# Shaping an antibody interface, round by round

The target is a Geobacteraceae protein containing a pyridoxamine 5'-phosphate oxidase N-terminal domain: MISDKIRELAEQVGHAYVASCDSGGRPHLAAGRGIALFEPNRLVFESWFCPTTMKNLQENPHVSVVVADETGNGYQFVGKVEKATDTAVLNGYAPELEPAGLPQVQWRLEIRVEGVMAFTADAHSDRPLG

The starting binder is an antibody Fv, with each chain numbered sequentially: VH: EVQLVESGGGLVQPGGSLRLSCAASGFPLSLLLMHWVRQAPGKGLEWVGWISTLLRTTDYADSVKGRFTISADTSKNTAYLQMNSLRAEDTAVYYCARETARNYYWGQGTLVTVSS VL: DIQMTQSPSSLSASVGDRVTITCRASQDIYSSLAWYQQKPGKAPKLLIYSATSLQSGVPSRFSGSGSGTDFTLTISSLQPEDFATYYCQQSFDTPYTFGQGTKVEIK

This is the structural model for those sequences.
């Protein structure tokens, strides 16, 4: 499912966009870094900060992930978040000391990839790749 | 600092039930991935199951599926292991453990003895 | 389920010896392997995570190597406090599984 070419692009780009939604279907889009891909079907973000994504995951584990180069060409991964573990807790987890809305917890997200498709602004976007 | 304290162990007859508690402090349970791991006397470690309070998921080892249930009460910052239909082979020290990306924090364990 | 097989099940060694313990997974687990030390009556203590990463506060005489299916824990110069039982654990897929343990005893 995840080929060497797909992994190489993800490593070169170094970031990705993640779509999530709540149980009512309201979408949210965020960006993350520290992407790594493990065969056959595991995608990992090592450093996830966006709190809205984390809130949506409590209601809906399904995500879509896009990695694209500077020309807008790449891949979309569809799947589910299966595991989330904290990687860092800023300022010793003291939410009363943080400005409102700043994330205090950095997450490692593990995603089981269920499908991969071409991603492009041109023809053939959504072409299945596995 | 995260601390985990197990309680509720004791002697129980075969076929009986027991509920273990894992009280967390130093970090809210609602953000935790929590495991139960057991060790029979003189034996190795056996994973029992987990709960992800963030993702609202659980999973179990085959040896306990259908008999054990892991749950959490985030208002009390406590996770539970409900053990039903207990057998002699369930005799063990039960540990709870918090998994982070780079560490496991273990409680001290609580002994469950299943015997007539 | 992923089976973890440790070797040896026990060994005798003297202070200062180099000790190696191996762990084999029944399928590729990449680097999703941890090594634990456990002394009698105590909870396990994490030594190595992600196959090769030394946990904070663990002496540098401990090292882990390997990836895929074959993993090794090495103690470069055994100390008196290192006599204990050692376990590997995979965290690639549930159920998480441990090796059967390796008891390191004084010769």
């Amino acid at each position: 499912m995840i080929s060497d070419k797909i992994r190489e692009l993800a490593e070169q780009v170094g970031h990705a966009y993640v779509a999530s939604c709540d149980s009512g279907g309201r979408p949210h889009l965020a960006a993350g870094r520290g992407i790594a891909l493990f065969e056959p079907n595991r995608l990992v973000f090592e450093s996830w900060f966006c709190p809205t994504t984390m809130k949506n995951l409590q209601e809906n584990p399904h995500v879509s992930v896009v990695v694209a180069d500077e020309t807008g060409n790449g891949y979309q991964f569809v799947g589910k978040v299966e595991k989330a573990t904290d990687t860092a807790v800023l300022n010793g987890y003291a939410p009363e000391l943080e400005p409102a809305g700043l994330p205090q917890v950095q997450w490692r997200l593990e995603i089981r990839v269920e499908g991969v498709m071409a991603f492009t602004a041109d023809a053939h976007s959504d072409r299945p790749l596995g | 600092e995260v601390q985990l304290v197990e309680s509720g162990g004791g002697l129980v007859q075969p076929g009986g039930s027991l509920r273990l508690s894992c009280a967390a402090s130093g970090f809210p349970l609602s953000l935790l991935l929590m495991h139960w791991v057991r060790q029979a006397p003189g034996k190795g470690l056996e994973w029992v199951g987990w709960i992800s309070t963030l993702l609202r998921t659980t999973d179990y080892a085959d040896s306990v599926k259908g008999r054990f249930t892991i749950s959490a009460d985030t208002s009390k910052n406590t996770a539970y292991l409900q053990m039903n239909s207990l057998r002699a082979e369930d005799t063990a020290v039960y540990y709870c453990a918090r998994e982070t990306a780079r560490n496991y924090y273990w409680g001290q364990g609580t002994l469950v003895t299943v015997s007539s | 389920d992923i089976q973890m097989t440790q070797s040896p099940s026990s060994l005798s060694a003297s202070v200062g010896d180099r000790v190696t313990i191996t762990c084999r997974a029944s399928q590729d687990i990449y680097s999703s392997l941890a090594w634990y030390q456990q002394k009698p009556g105590k909870a396990p203590k994490l030594l190595i995570y992600s196959a090769t990463s030394l946990q904070s506060g663990v002496p540098s005489r401990f090292s882990g190597s390997g990836s895929g299916t074959d993993f090794t824990l090495t103690i470069s110069s055994l100390q008196p406090e290192d006599f204990a039982t050692y376990y590997c654990q995979q965290s690639f897929d549930t159920p998480y599984t441990f090796g059967q343990g390796t008891k390191v005893e004084i010769k």

The site centres on the target's strand from Val81 to Thr87, with Glu39, Arg42 and a helix bearing Met54 and Gln58 nearby. All structures and binding effects here are computed, not measured, and may be mistaken. Each round is compared with the parent sequence, the best design so far.

## Round 1

Light-chain Phe92 rests against target Arg42 and hydrogen-bonds to it through the backbone. Is F92E affinity-enhancing, affinity-reducing or neutral?

Neutral, by prediction, so the parent sequence stays. Glu92 forms a salt bridge with Arg42, perhaps only offsetting the lost ring and backbone bond.

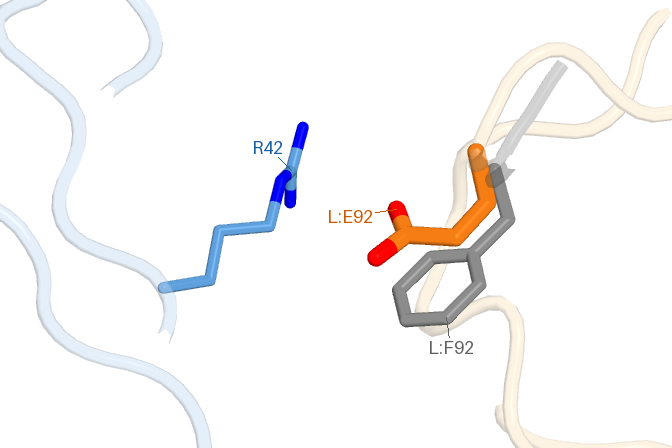
Light-chain F92E beside Arg42, with the old side chain gray, the new one orange and target residues blue. Throughout, dashed lines are the polar contacts of just the one model drawn; a bond that most other predictions lack is treated as absent in the text.

## Round 2

Heavy-chain Leu29 and Ser52 make no lasting contact with the target. Do L29S and S52Q together favour binding or disfavour it?

They are predicted to favour it, and both carry forward. The antibody repositions, Ser29 grazes target Asp86, and the longer Gln52 lies against Lys83, hydrogen-bonding to the backbone of Glu82 and Ala84. Glutamine's amide suits an exposed strand edge, though neither replacement is tested alone.

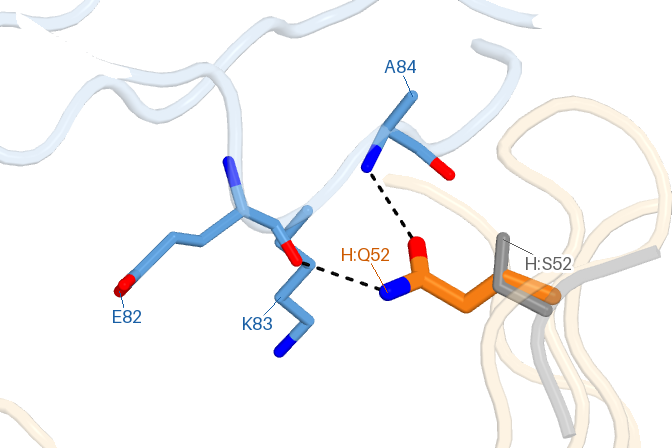
Heavy-chain S52Q with target Glu82, Lys83 and Ala84.

## Round 3

Heavy-chain Gly26 is out of contact, and Ser29 grazes target Asp86. What are G26D and S29T likely to do to binding?

Likely nothing, and neither is kept. Asp26 finds no partner, while Thr29 adds only a faint touch on target Val105.

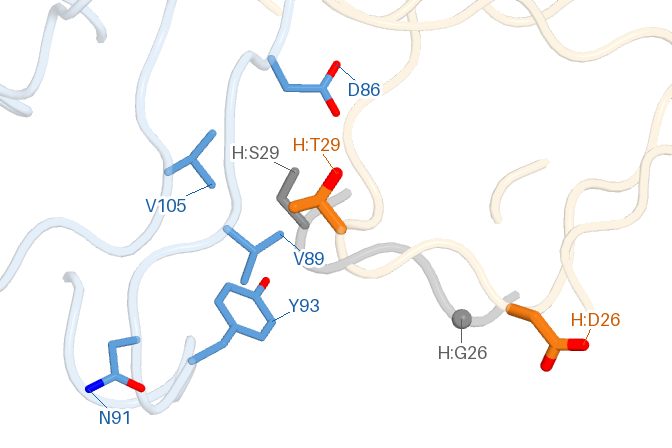
Heavy-chain S29T and G26D with target Asp86, Tyr93 and Val105.

## Round 4

Heavy-chain Tyr105 has no regular partner on the target. Does Y105F compromise recognition?

No, predicted recognition is unaffected, and the parent sequence stands. Phe105 also stays clear, so the hydroxyl seems dispensable here.

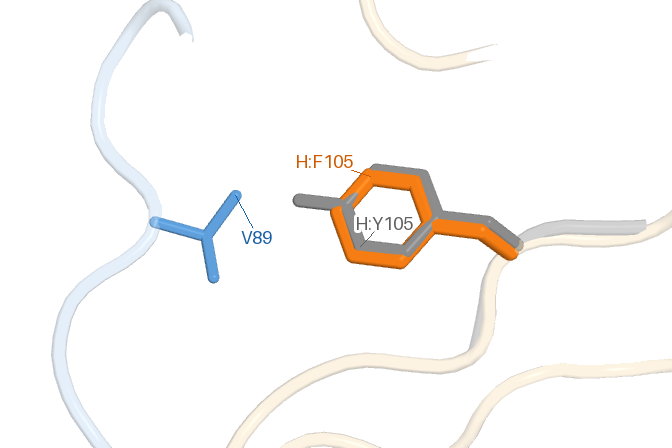
Heavy-chain Y105F with target Val89.

## Round 5

Heavy-chain Ser29 grazes target Asp86, Gln52 bonds to the strand backbone, and Tyr104 brushes Lys83. What happens to binding with S29L, Q52S and Y104F?

Modelled binding is roughly unchanged, and none is kept. Ser52 and Phe104 lose contact, while Leu29 meets target Val105, possibly compensating. Since this undoes round 2 at no clear cost, Gln52's bonds appear nonessential.

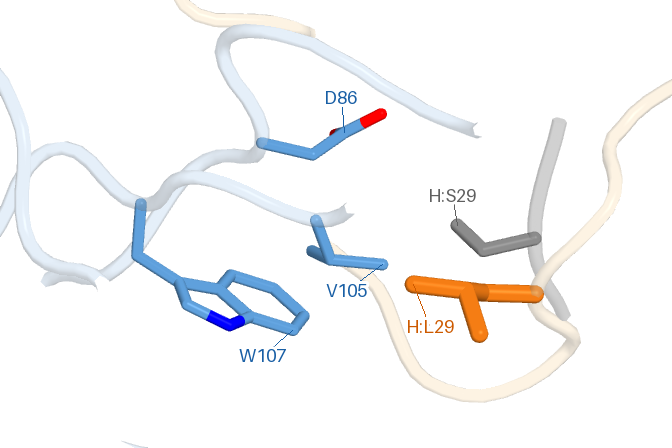
Heavy-chain S29L with target Asp86, Val105 and Trp107.

## Round 6

Heavy-chain Gln52 bonds to the backbone of target Glu82 and Ala84, and Arg56 leans on Gln58. Are Q52E and R56N likely to gain or lose affinity?

A large loss is predicted, and both are dropped. No reliable binding arrangement emerges, leaving no contacts to inspect. Glutamate cannot donate hydrogen bonds as glutamine does and may be repelled near target Glu82, but R56N could share the blame.

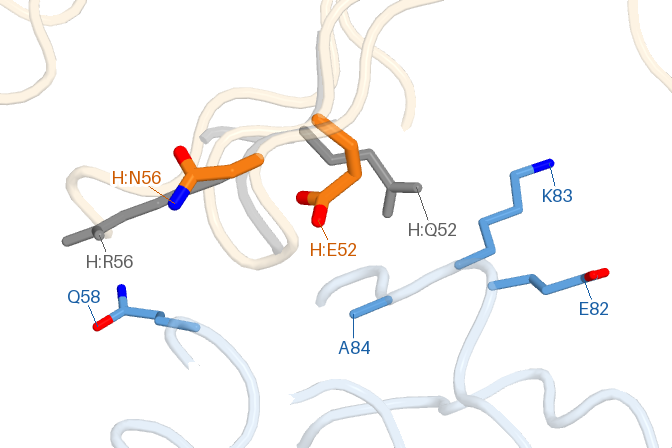
Heavy-chain Q52E and R56N with target Gln58, Glu82, Lys83 and Ala84.

## Round 7

Heavy-chain Gly26 and Tyr105 are out of contact, and Tyr104 brushes target Lys83. Is the G26S, Y104F, Y105F variant affinity-enhancing, affinity-reducing or neutral?

Affinity-enhancing in the model, so all three join the parent sequence. The antibody settles differently, bringing Phe105 against target Glu96, while Ser26 and Phe104 touch nothing consistently. Y105F alone was neutral, so the gain seems to need one or both of the other replacements.

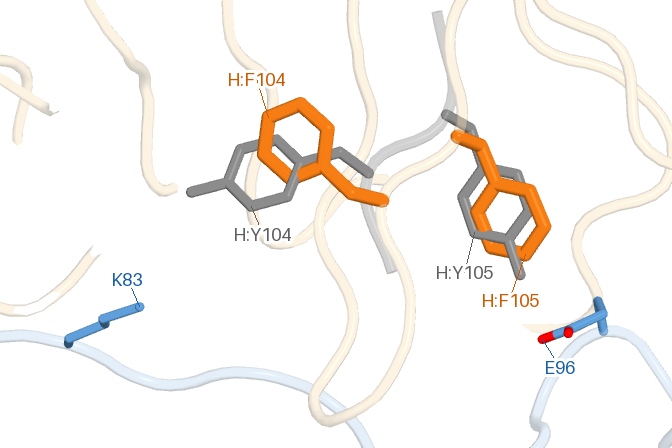
Heavy-chain Y105F and Y104F with target Lys83 and Glu96.

## Round 8

Heavy-chain Pro28 and Ser29 now lack lasting contacts, and Arg56 just reaches target Gln58. Do P28Q, S29R and R56Y favour binding or disfavour it?

They disfavour predicted binding and are discarded. Gln28 and Arg29 skim target Tyr93, and Tyr56 skims Gln58. These contacts do not explain the loss; removing proline may loosen the loop.

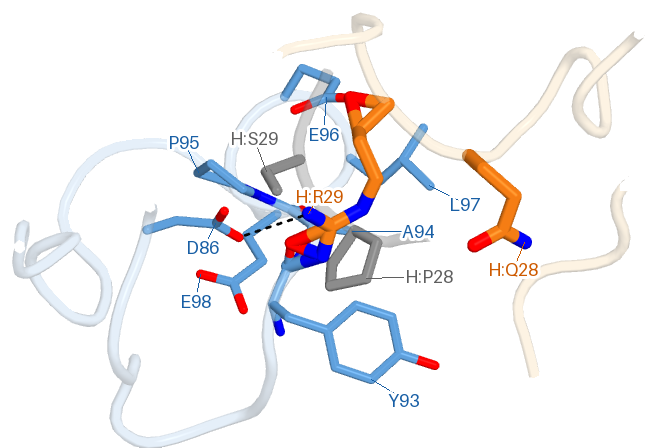
Heavy-chain S29R and P28Q with target Asp86 and the stretch from Tyr93 to Glu98.

## Round 9

Heavy-chain Leu33 touches target Lys83, heavy-chain Thr100 touches Asp86, and light-chain Tyr96 hydrogen-bonds to Lys83. What are heavy-chain L33I and T100A with light-chain Y96V likely to do to binding?

Likely nothing, so the parent sequence remains. Val96 loses the bond and Ala100 makes only light contact, but Ile33 reaches both Lys83 and Thr85, and heavy-chain Arg102 gains a salt bridge with target Glu46. Gains and losses may cancel.

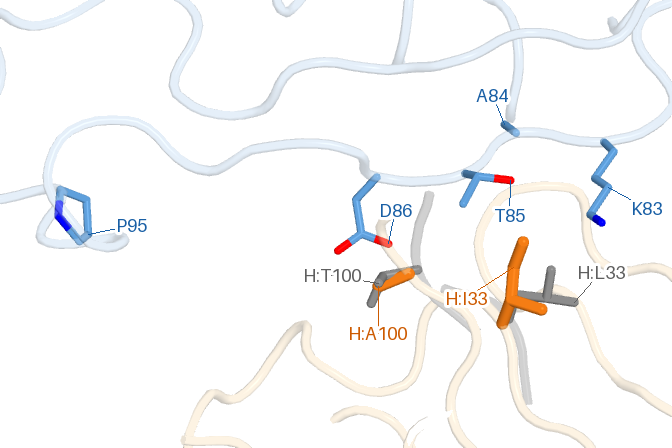
Heavy-chain L33I and T100A with target Lys83, Ala84, Thr85 and Asp86.

## Round 10

Heavy-chain Leu33 sits against target Lys83, and Arg98 forms a salt bridge with Asp86. Do L33D and R98N compromise recognition?

Yes, predicted recognition is severely compromised, and both are rejected. Asn98 loses the bridge, Asp33 only skims target Ala84 and Thr85, and heavy-chain Leu32 leaves Asp86. Losing a charge pair and a hydrophobic contact together probably undermines the grip on the strand.

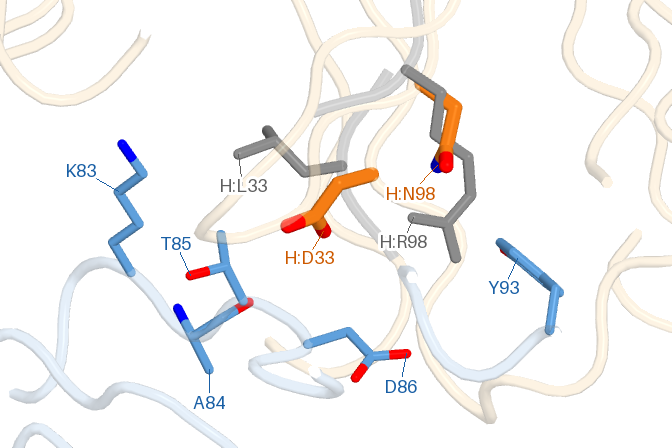
Heavy-chain L33D and R98N with target Lys83, Ala84, Thr85 and Asp86.

## Round 11

Heavy-chain Arg98 pairs with target Asp86, while Arg102 has no lasting partner. What happens to binding with R98D and R102K?

Computed binding gets weaker, and the parent sequence stays. Neither new residue engages the target. As in round 10, the lost bridge is a likely cause, although position 98 is never changed alone.

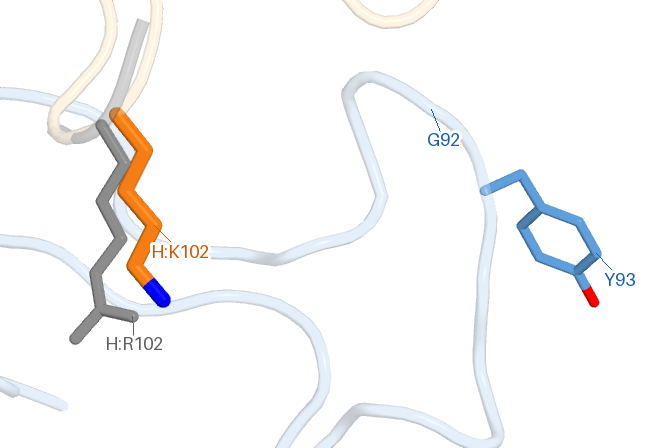
Heavy-chain R102K with target Gly92 and Tyr93.

## Round 12

Heavy-chain Ser30 does not engage the target. Is S30G likely to gain or lose affinity?

It is predicted to gain, and is carried forward. Gly30 makes no contact either, but heavy-chain Ser29 now meets target Asp86 and Leu32 meets Thr85, while Leu55 leaves Ala84. Glycine's flexibility may let its neighbours settle onto the strand.

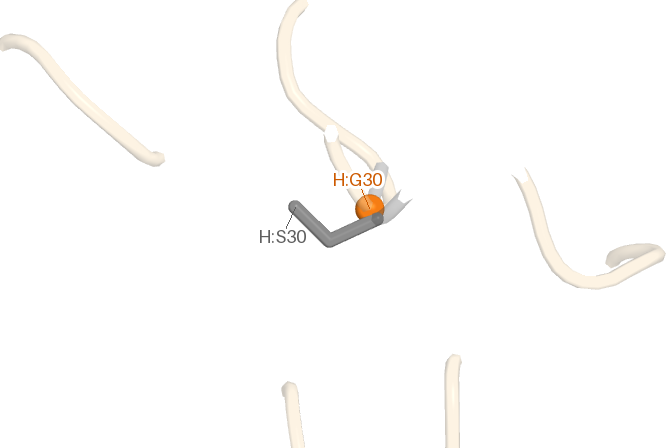
Heavy-chain S30G, with no target residue close enough to draw.

## Round 13

Heavy-chain Leu54 nestles against target Met54, Leu57 and Gln58. Heavy-chain Ala101 bonds backbone to backbone with Asp86 and touches Thr87. Light-chain Tyr30 touches Phe38 and hydrogen-bonds to Glu39's backbone. Are heavy-chain L54N and A101Y with light-chain Y30F affinity-enhancing, affinity-reducing or neutral?

Affinity-reducing, by prediction, so none is kept. The antibody shifts, Asn54 trades the helix for target Trp107, and Phe30 loses the hydrogen bond. Tyr101 retains its contacts and adds target Arg108. The lost hydrophobic packing and hydroxyl are both plausible causes.

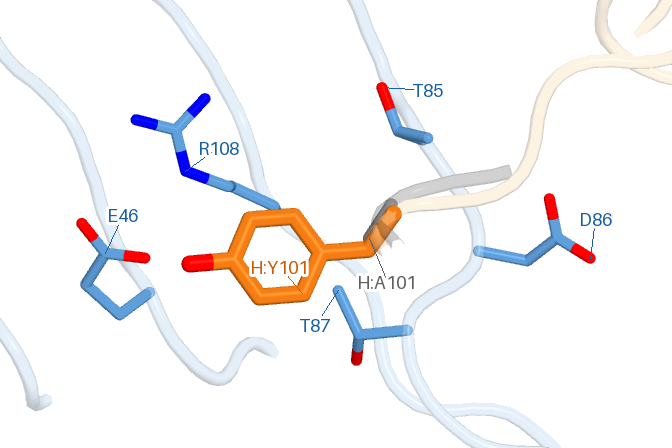
Heavy-chain A101Y with target Glu46, Asp86, Thr87 and Arg108.

## Round 14

Heavy-chain Ser29 touches target Asp86, and Phe105 touches Glu96. Do S29L and F105Y favour binding or disfavour it?

Neither, the prediction suggests, and the parent sequence holds. The antibody moves, Leu29 adds target Val105 and Trp107, and Tyr105 swaps Glu96 for backbone bonds to Asn91 and Gly92. This may simply be an equally good fit.

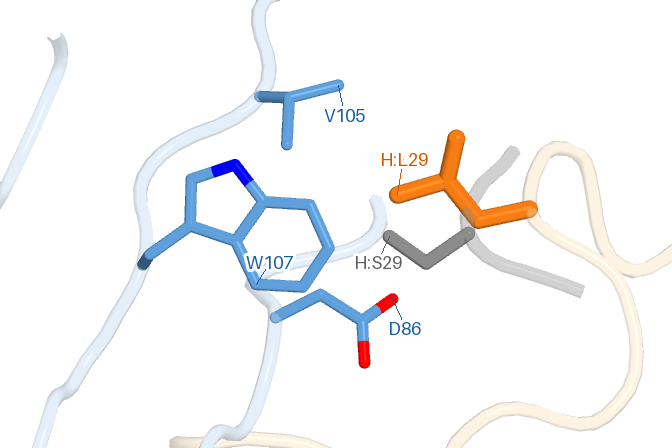
Heavy-chain S29L with target Asp86, Val105 and Trp107.

## What this target wants

The best design comes from round 12: VH: EVQLVESGGGLVQPGGSLRLSCAASSFPSGLLLMHWVRQAPGKGLEWVGWIQTLLRTTDYADSVKGRFTISADTSKNTAYLQMNSLRAEDTAVYYCARETARNFFWGQGTLVTVSS VL: DIQMTQSPSSLSASVGDRVTITCRASQDIYSSLAWYQQKPGKAPKLLIYSATSLQSGVPSRFSGSGSGTDFTLTISSLQPEDFATYYCQQSFDTPYTFGQGTKVEIK

It carries heavy-chain G26S, L29S, S30G, S52Q, Y104F and Y105F. Its predicted binding is far better than at the start, with a confidently modelled interface.

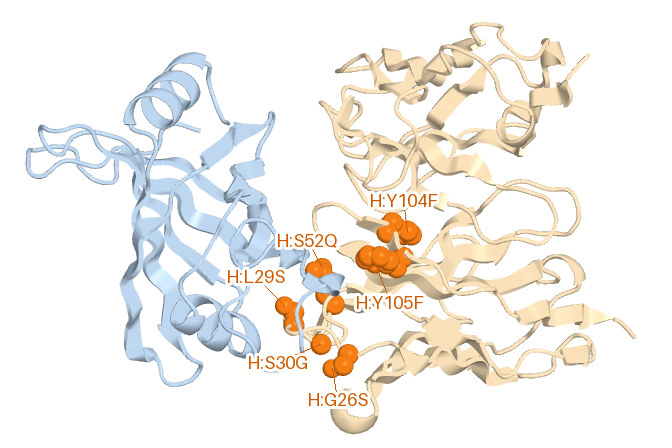
The final complex, target pale blue and binder pale orange, with side chains that differ from the start as orange spheres.

The predictions favour a grip on the target's central strand, with heavy-chain Arg98 pairing with Asp86, Glu99 with Lys83, and Ala101 bonding to Asp86's backbone. Around these, they favour hydrophobic heavy-chain residues: leucine or isoleucine at 33, Leu54 against the helix, and Leu32, Trp50 and Leu55 along the strand. Light-chain Tyr30 and Asp93 hold target Glu39 and Arg42. Several of these roles rest on modelled contacts alone.

Away from direct contact, the predictions favour glycine at heavy-chain 30. Heavy-chain 52 accommodates neutral, polar glutamine or serine, and 105 takes either phenylalanine or tyrosine. The changes to avoid, all seen only in combinations, are removing heavy-chain Arg98 or Arg56, placing acids at 33 or 52, making 54 polar, replacing Pro28 alongside a bulky, charged 29, and removing light-chain Tyr30's hydroxyl.